The target is a sensor domain-containing protein from Streptomyces.

Target sequence: MTLLVLSCAASGCTGEEPRERGRASLTSADLEDAVLAGEHSGFEVIPQREPLLEDMDVVTAAEPSCQPLADLRSARPEHQPTGTTWAALRSGHGPGGASIVLTSLAQGEAKAWMTELKAAVTACEDYSIASQRGWSDRAALVALPSVDVGDESLSFSATSHHTPGESQVTTIVRTGGSLAVYLTPPRGKQLPASLMKQQHEKLAAAGD

Starting minibinder sequence: MSLIEEFMIEMNKIIADASPIERSVIKANLELDAKGKSEEEQKKIIKEYREFVLKLGKEIKEAREKNQ

Predicted structure:
């Protein structure tokens, strides 16, 4: 007596739920170990041990719906970081260059900030910001196609009204509980997706 | 005080109104370019950076005047 059991293995009889990598909140020290270093995609990535300038200021958007954009440069963003680090990116020498800023946040906060940023990029085609220290800026903002890297991404160009034709591209990639913010120099082209993918993989591993 | 340190003080005043990220990138790049350079080479680097930051400071000032 032989029992034959035929199993249907058609494709997706079993599905794995998607798992978001890098969910842990990271400290500044964790991020310093996770930021890229050395040669990547034609750039030299140079981690910076000194923090961003100490007297960074509270930055406020004139329109409240644009505040998530202002928070990218503020000492007191609504979504408070658990850690931050940054690196300079160079493909030569001179005063201009690109940067990576890594920021880690409490559970759910990175995703919430990305949602707010995506709404702001569509709402804030021309927006004004002012710092508590007295500087101000007004910029035209143009949404760009996302780079299809990380858990989600957002890209836009911004041109200050005082430097027409000198646009800078910002790309923001979420990896679990962390954001990587890439900023080009004026007239800089968007950074290679391969570089951003490498950074995403390091952040994902650090947050596991 | 070194040539680079003296210039850093001057530069910080010229671009005080630039964004924190812009100031930090320019400072980091100056330190990288000047590392290991002779005094003569540092003077050439400082000349390049001074021209850049004076242009940036002027552009920021002009934008303030237009936005008022």
């Amino acid at each position: 007596m032989t029992l034959l059991v035929l199993s249907c293995a058609a494709s997706g009889c079993t599905g794995e739920e998607p798992r978001e990598r890098g969910r842990a909140s990271l400290t500044s020290a964790d991020l310093e170990d996770a930021v890229l270093a050395g040669e990547h995609s034609g750039f030299e990535v140079i981690p910076q041990r000194e923090p961003l300038l100490e007297d960074m200021d509270v930055v406020t958007a004139a329109e409240p719906s644009c505040q998530p954009l202002a928070d990218l440069r503020s000492a007191r963003p609504e979504h408070q970081p658990t850690g931050t680090t940054w690196a300079a990116l160079r493909s030569g020498h001179g005063p201009g260059g690109a940067s990576i800023v890594l920021t880690s946040l409490a559970q759910g906060e990175a995703k919430a900030w990305m949602t707010e940023l995506k709404a702001a990029v569509t709402a804030c085609e021309d927006y004004s910001i002012a710092s508590q220290r007295g500087w101000s800026d007004r910029a035209a903002l143009v949404a760009l196609p996302s780079v299809d890297v990380g858990d989600e991404s957002l890209s836009f160009s911004a041109t200050s009204h005082h430097t027409p034709g000198e646009s800078q591209v910002t790309t923001i990639v979420r990896t679990g509980g962390s954001l990587a913010v890439y900023l080009t120099p004026p007239r800089g082209k968007q950074l290679p997706a391969s570089l951003m993918k490498q950074q995403h993989e390091k952040l994902a591993a650090a947050g596991d | 005080m070194s040539l680079i340190e003296e210039f850093m003080i001057e530069m910080n005043k010229i671009i005080a109104d630039a964004s924190p990220i812009e100031r930090s990138v320019i400072k980091a790049n100056l330190e990288l370019d000047a590392k290991g350079k002779s005094e003569e080479e540092q003077k050439k680097i400082i000349k390049e950076y001074r021209e850049f930051v004076l242009k940036l400071g002027k552009e920021i000032k002009e934008a303030r005047e237009k936005n008022q």

Nothing here rests on measurement: every structure and every effect on binding is a prediction.

The Y49R mutant is expected to bind the target less avidly than the parent sequence, here the starting design. Y49, on the binder's third helix, lies against the target's loop residues G94 and P95 and hydrogen-bonds to the G94 backbone. Arginine keeps the packing but loses the hydrogen bond, which suggests that reaching the loop is not enough. The mutation is dropped.

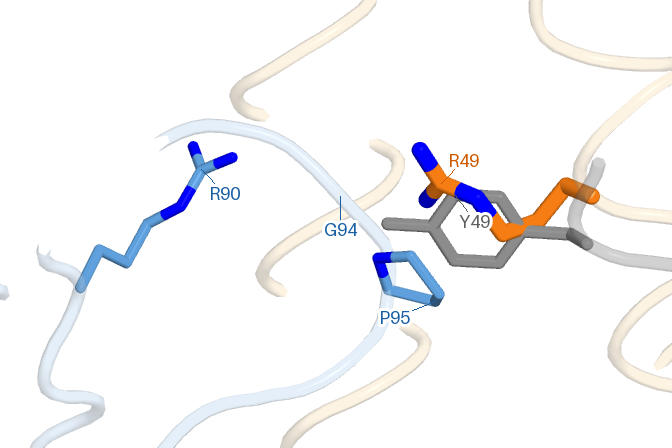
Y49R beside target R90, G94 and P95, with the old side chain in gray, the new one in orange and target residues in blue. Here and below, any dashes link polar atoms that lie close in one sampled model; the discussion ignores those that don't recur across predictions.

Predicted binding by the S19T mutant resembles that of the parent sequence. S19, in a binder loop, only grazes target R73, whereas threonine rests against target W135. The new contact brings no evident benefit, so serine stays.

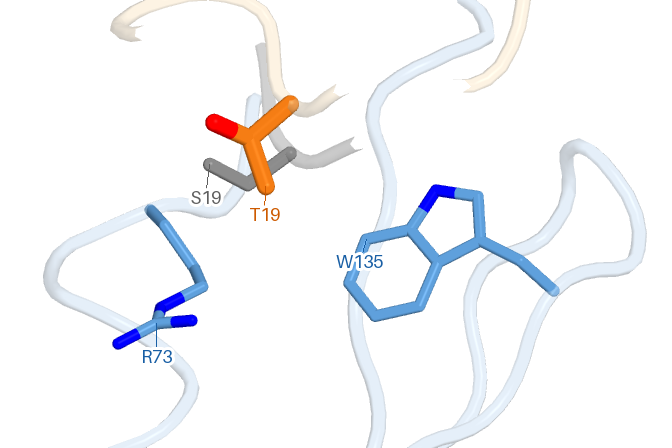
S19T with target R73 and W135.

D33I is likely a setback. D33, on the binder's second helix, forms a salt bridge with target R90, packs against H93 and hydrogen-bonds to the G94 backbone. Isoleucine merely leans on R90, and binder N29 also loses its hold on R90 and its packing against target P95. Removing the carboxylate appears to unsettle a wider polar network, and D33 is retained.

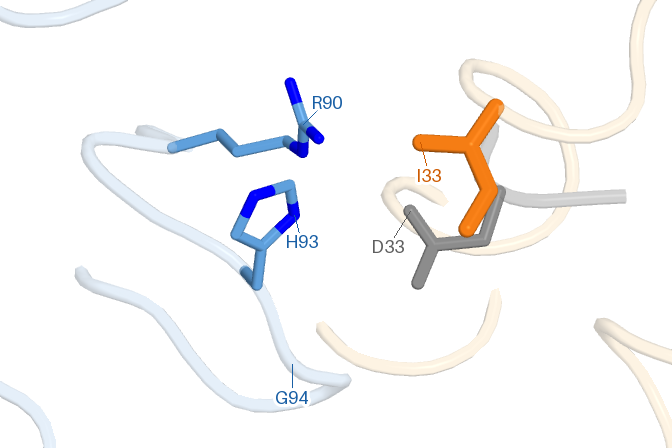
D33I with target R90, H93 and G94.

The modelled effect of F52R on binding is neutral. Either side chain at this third-helix position lies against target P95, and in the mutant binder D33 adds a hydrogen bond to target H93. Arginine's long stem may stand in for the ring, but the parent sequence keeps F52.

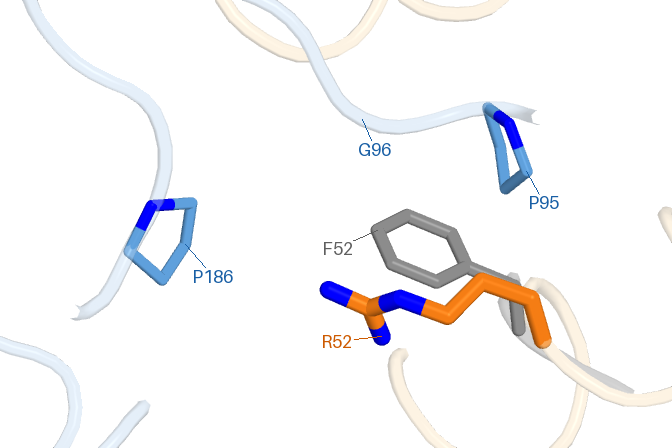
F52R near target P95, G96 and P186.

Basically, E59D leaves predicted binding where it is. E59, on the binder's third helix, touches target T163 but sits near the like charge of target E166. The shorter aspartate escapes that pairing while giving up most of the T163 contact, so the effects may cancel. E59 stays.

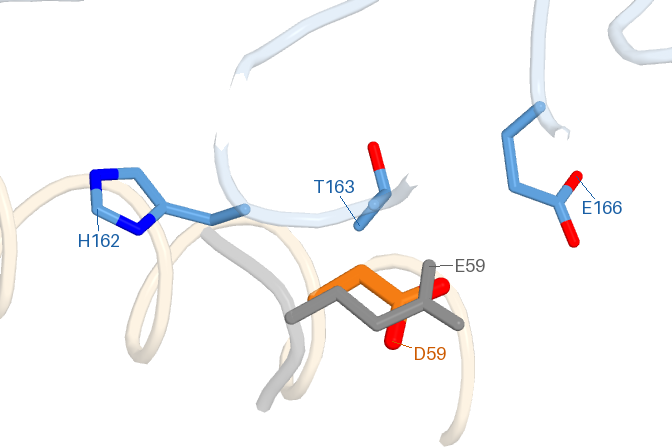
E59D with target H162, T163 and E166.

The D33Y mutant is predicted to bind far less avidly than the parent sequence and is discarded. Tyrosine cannot reproduce the aspartate's salt bridge to target R90, and its ring may be hard to fit beside target H93 and G94. The mutant cannot be placed reliably, so its contacts are unknown.

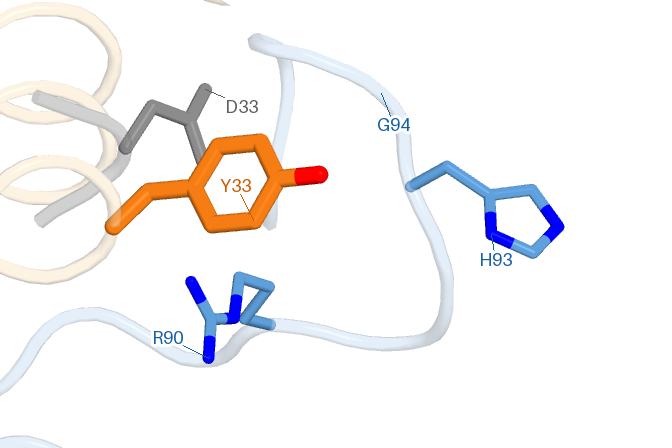
D33Y beside target R90, H93 and G94.

Computed binding by the D33S mutant trails that of the parent sequence by a wide margin. Serine hydrogen-bonds to target R90, but the salt bridge and the contacts with target H93 and G94 are gone. Binder N29 also loses its hydrogen bond to R90, and binder Y49 its packing on G94. A small polar group seems no substitute for the charge, though the contacts do not explain why serine fares worse than isoleucine. D33 remains.

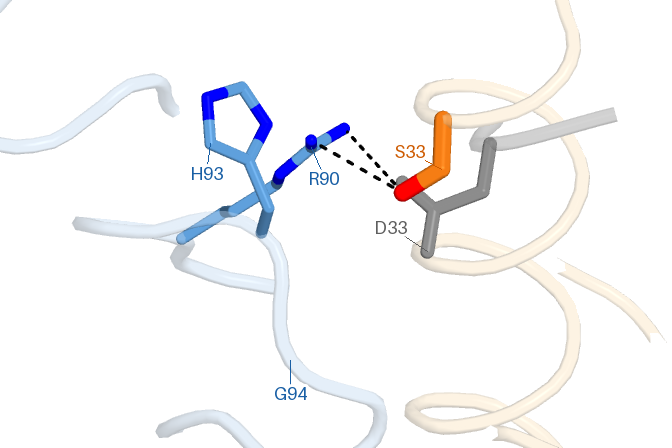
D33S with target R90, H93 and G94.

Y49S is likely a step backward. Serine barely reaches target P95 and loses the tyrosine's grip on target G94, while the hydrogen bond from binder N29 to target R90 disappears. Both serine and arginine forfeit the bond to the G94 backbone, which points to that bond as part of tyrosine's value. Y49 is kept.

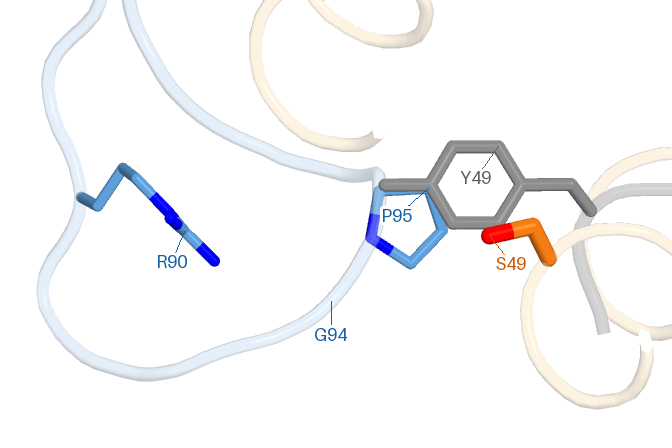
Y49S near target R90, G94 and P95.

The predicted effect of N29S on binding is detrimental. N29, on the binder's second helix, packs against target R90 and P95 and hydrogen-bonds to R90 and to the backbone of P95 and G96. Serine offers only a backbone hydrogen bond to R90, and gains elsewhere, such as binder V25 meeting target A88, do not compensate. The smaller side chain probably leaves this site underfilled, and it is not adopted.

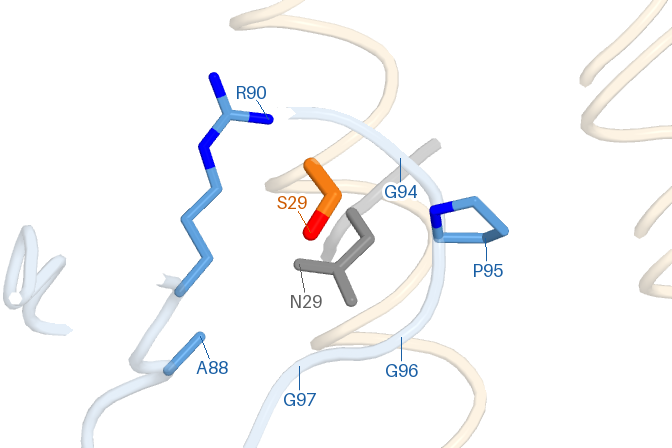
N29S with target A88, R90 and G94 through G97.

Basically, D33W pushes predicted binding sharply downward. The model gives no trustworthy arrangement from which to read new contacts. Like every other replacement here, tryptophan removes the charge that pairs with target R90, and its bulk may add to the harm. The parent sequence is unchanged.

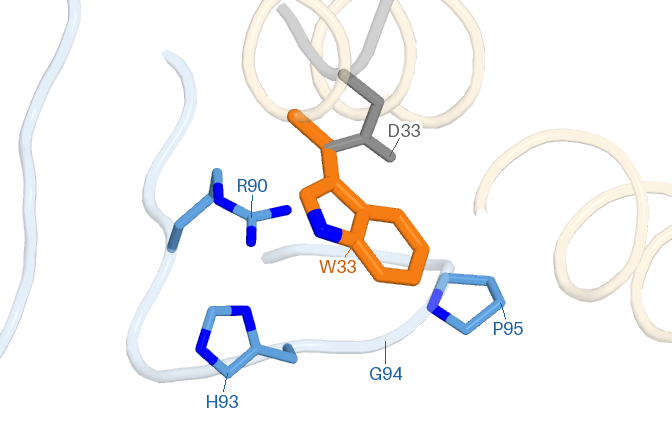
D33W beside target R90, H93, G94 and P95.

The S24F mutant is expected to bind less avidly than the parent sequence. S24, on the binder's second helix, sits against target W86. Phenylalanine keeps that contact and adds target L52, so the contacts alone do not account for the decline. The ring may be too large for the space, and serine stays.

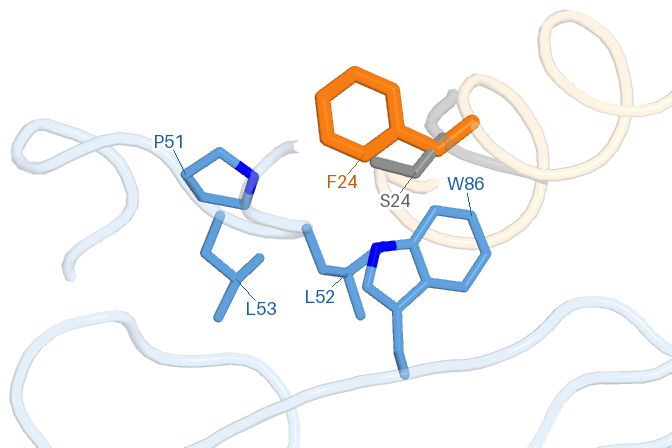
S24F with target P51, L52, L53 and W86.

Modelled binding by the R64H mutant is much like that of the parent sequence. R64, on the binder's third helix, skims target G134, W135 and S136, while histidine settles against W135. As with S19T, added packing on this tryptophan makes little difference, and the mutation is not kept.

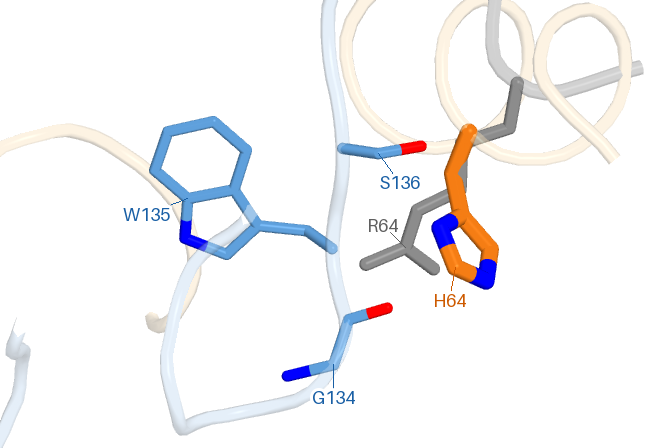
R64H near target G134, W135 and S136.

N29F is likely an improvement. Phenylalanine trades the asparagine's hydrogen bonds to target R90, P95 and G96 for packing along the target strand at A88, L89 and R90. Binder L32 loses its contact with R90, and binder D33 its bond to the target G94 backbone, while a like-charge pairing of binder E31 with target E50 disappears. Read alongside N29S, this suggests that covering the strand matters more at this position than polar bonding. N29F joins the parent sequence.

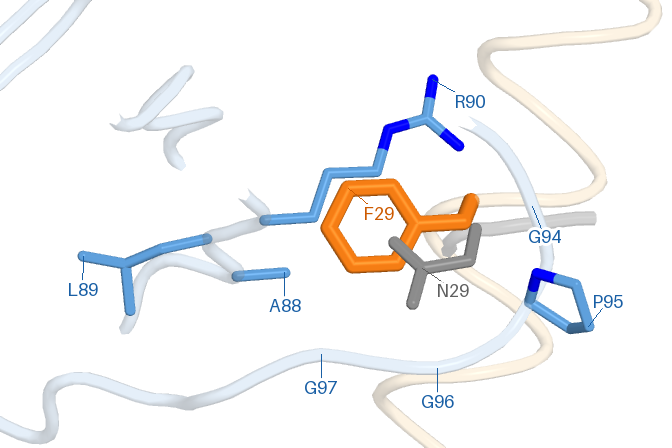
N29F with target A88, L89, R90 and G94 through G97.

The computed effect of E22Y on binding is neutral relative to the new parent sequence. E22, on the binder's second helix, hardly meets target Q168 and P186, whereas tyrosine packs against both and hydrogen-bonds to Q168. Binder K27 gains a salt bridge with target E50, but binder K55 nears the like charge of target R187, which may offset the gains. E22 stays.

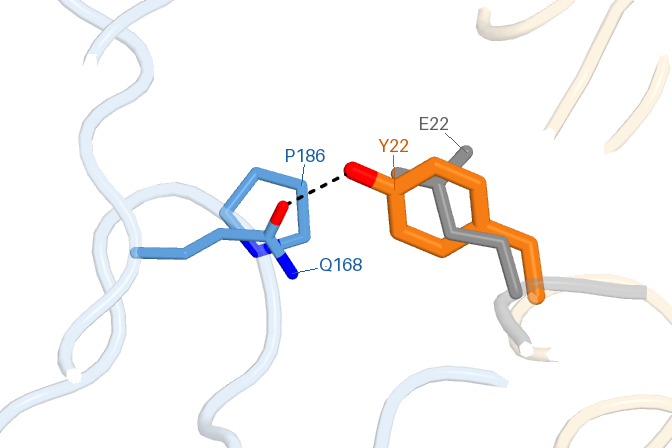
E22Y beside target Q168 and P186.

Basically, I21E pushes predicted binding upward. I21, near the start of the binder's second helix, lies against target L52 and L183. Glutamate preserves both contacts and adds a salt bridge with target R73, the probable source of the gain. Nearby, binder S19 picks up target W135 as binder P20 leaves target D57. The mutation is carried forward.

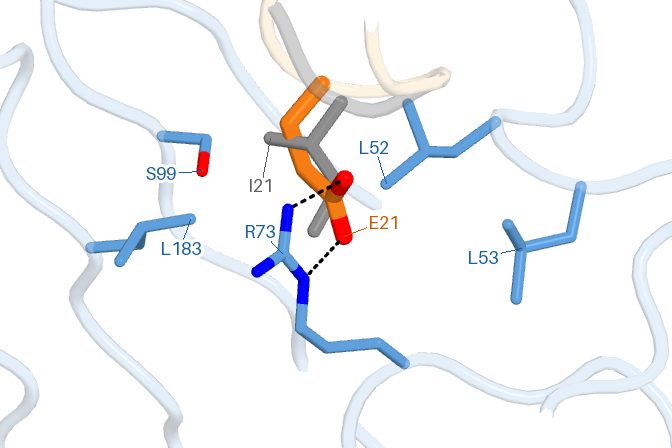
I21E with target L52, L53, R73, S99 and L183.

The best design overall is I21E/N29F. It is predicted to bind far better than the starting design, and its interface is modelled with confidence.

Final sequence: MSLIEEFMIEMNKIIADASPEERSVIKAFLELDAKGKSEEEQKKIIKEYREFVLKLGKEIKEAREKNQ

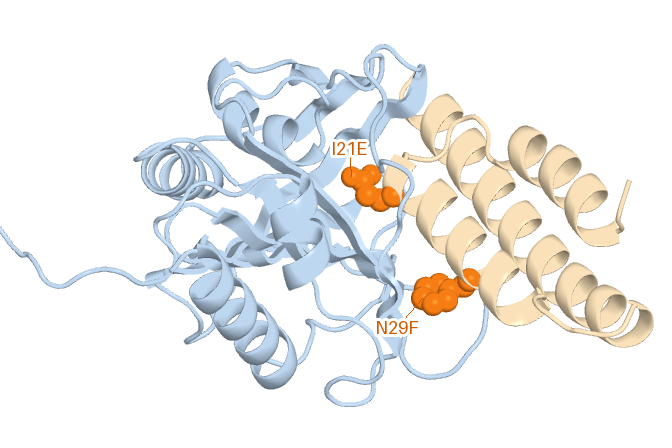
The final complex, with the target in pale blue, the binder in pale orange and the I21E/N29F side chains as orange spheres.

The predictions favor a binder whose second helix pairs acidic side chains with the target's arginines: aspartate at 33 for R90, and glutamate at 21 for R73, its stem still packed against target L52 and L183. Between them, they favor phenylalanine at 29 to cover the target strand from A88 to R90, and serine over a bulky ring at 24, facing target W86. On the third helix, they favor tyrosine at 49, which both packs on the target's G94 and P95 loop and bonds to its backbone.

They argue against uncharged replacements for binder D33, whether small or large, against shrinking position 29, and against giving up the hydrogen bond from position 49. Binder positions 19, 22, 52, 59 and 64 each tolerate the one substitution tried without benefiting, so an extra contact alone is a poor guide to stronger predicted binding.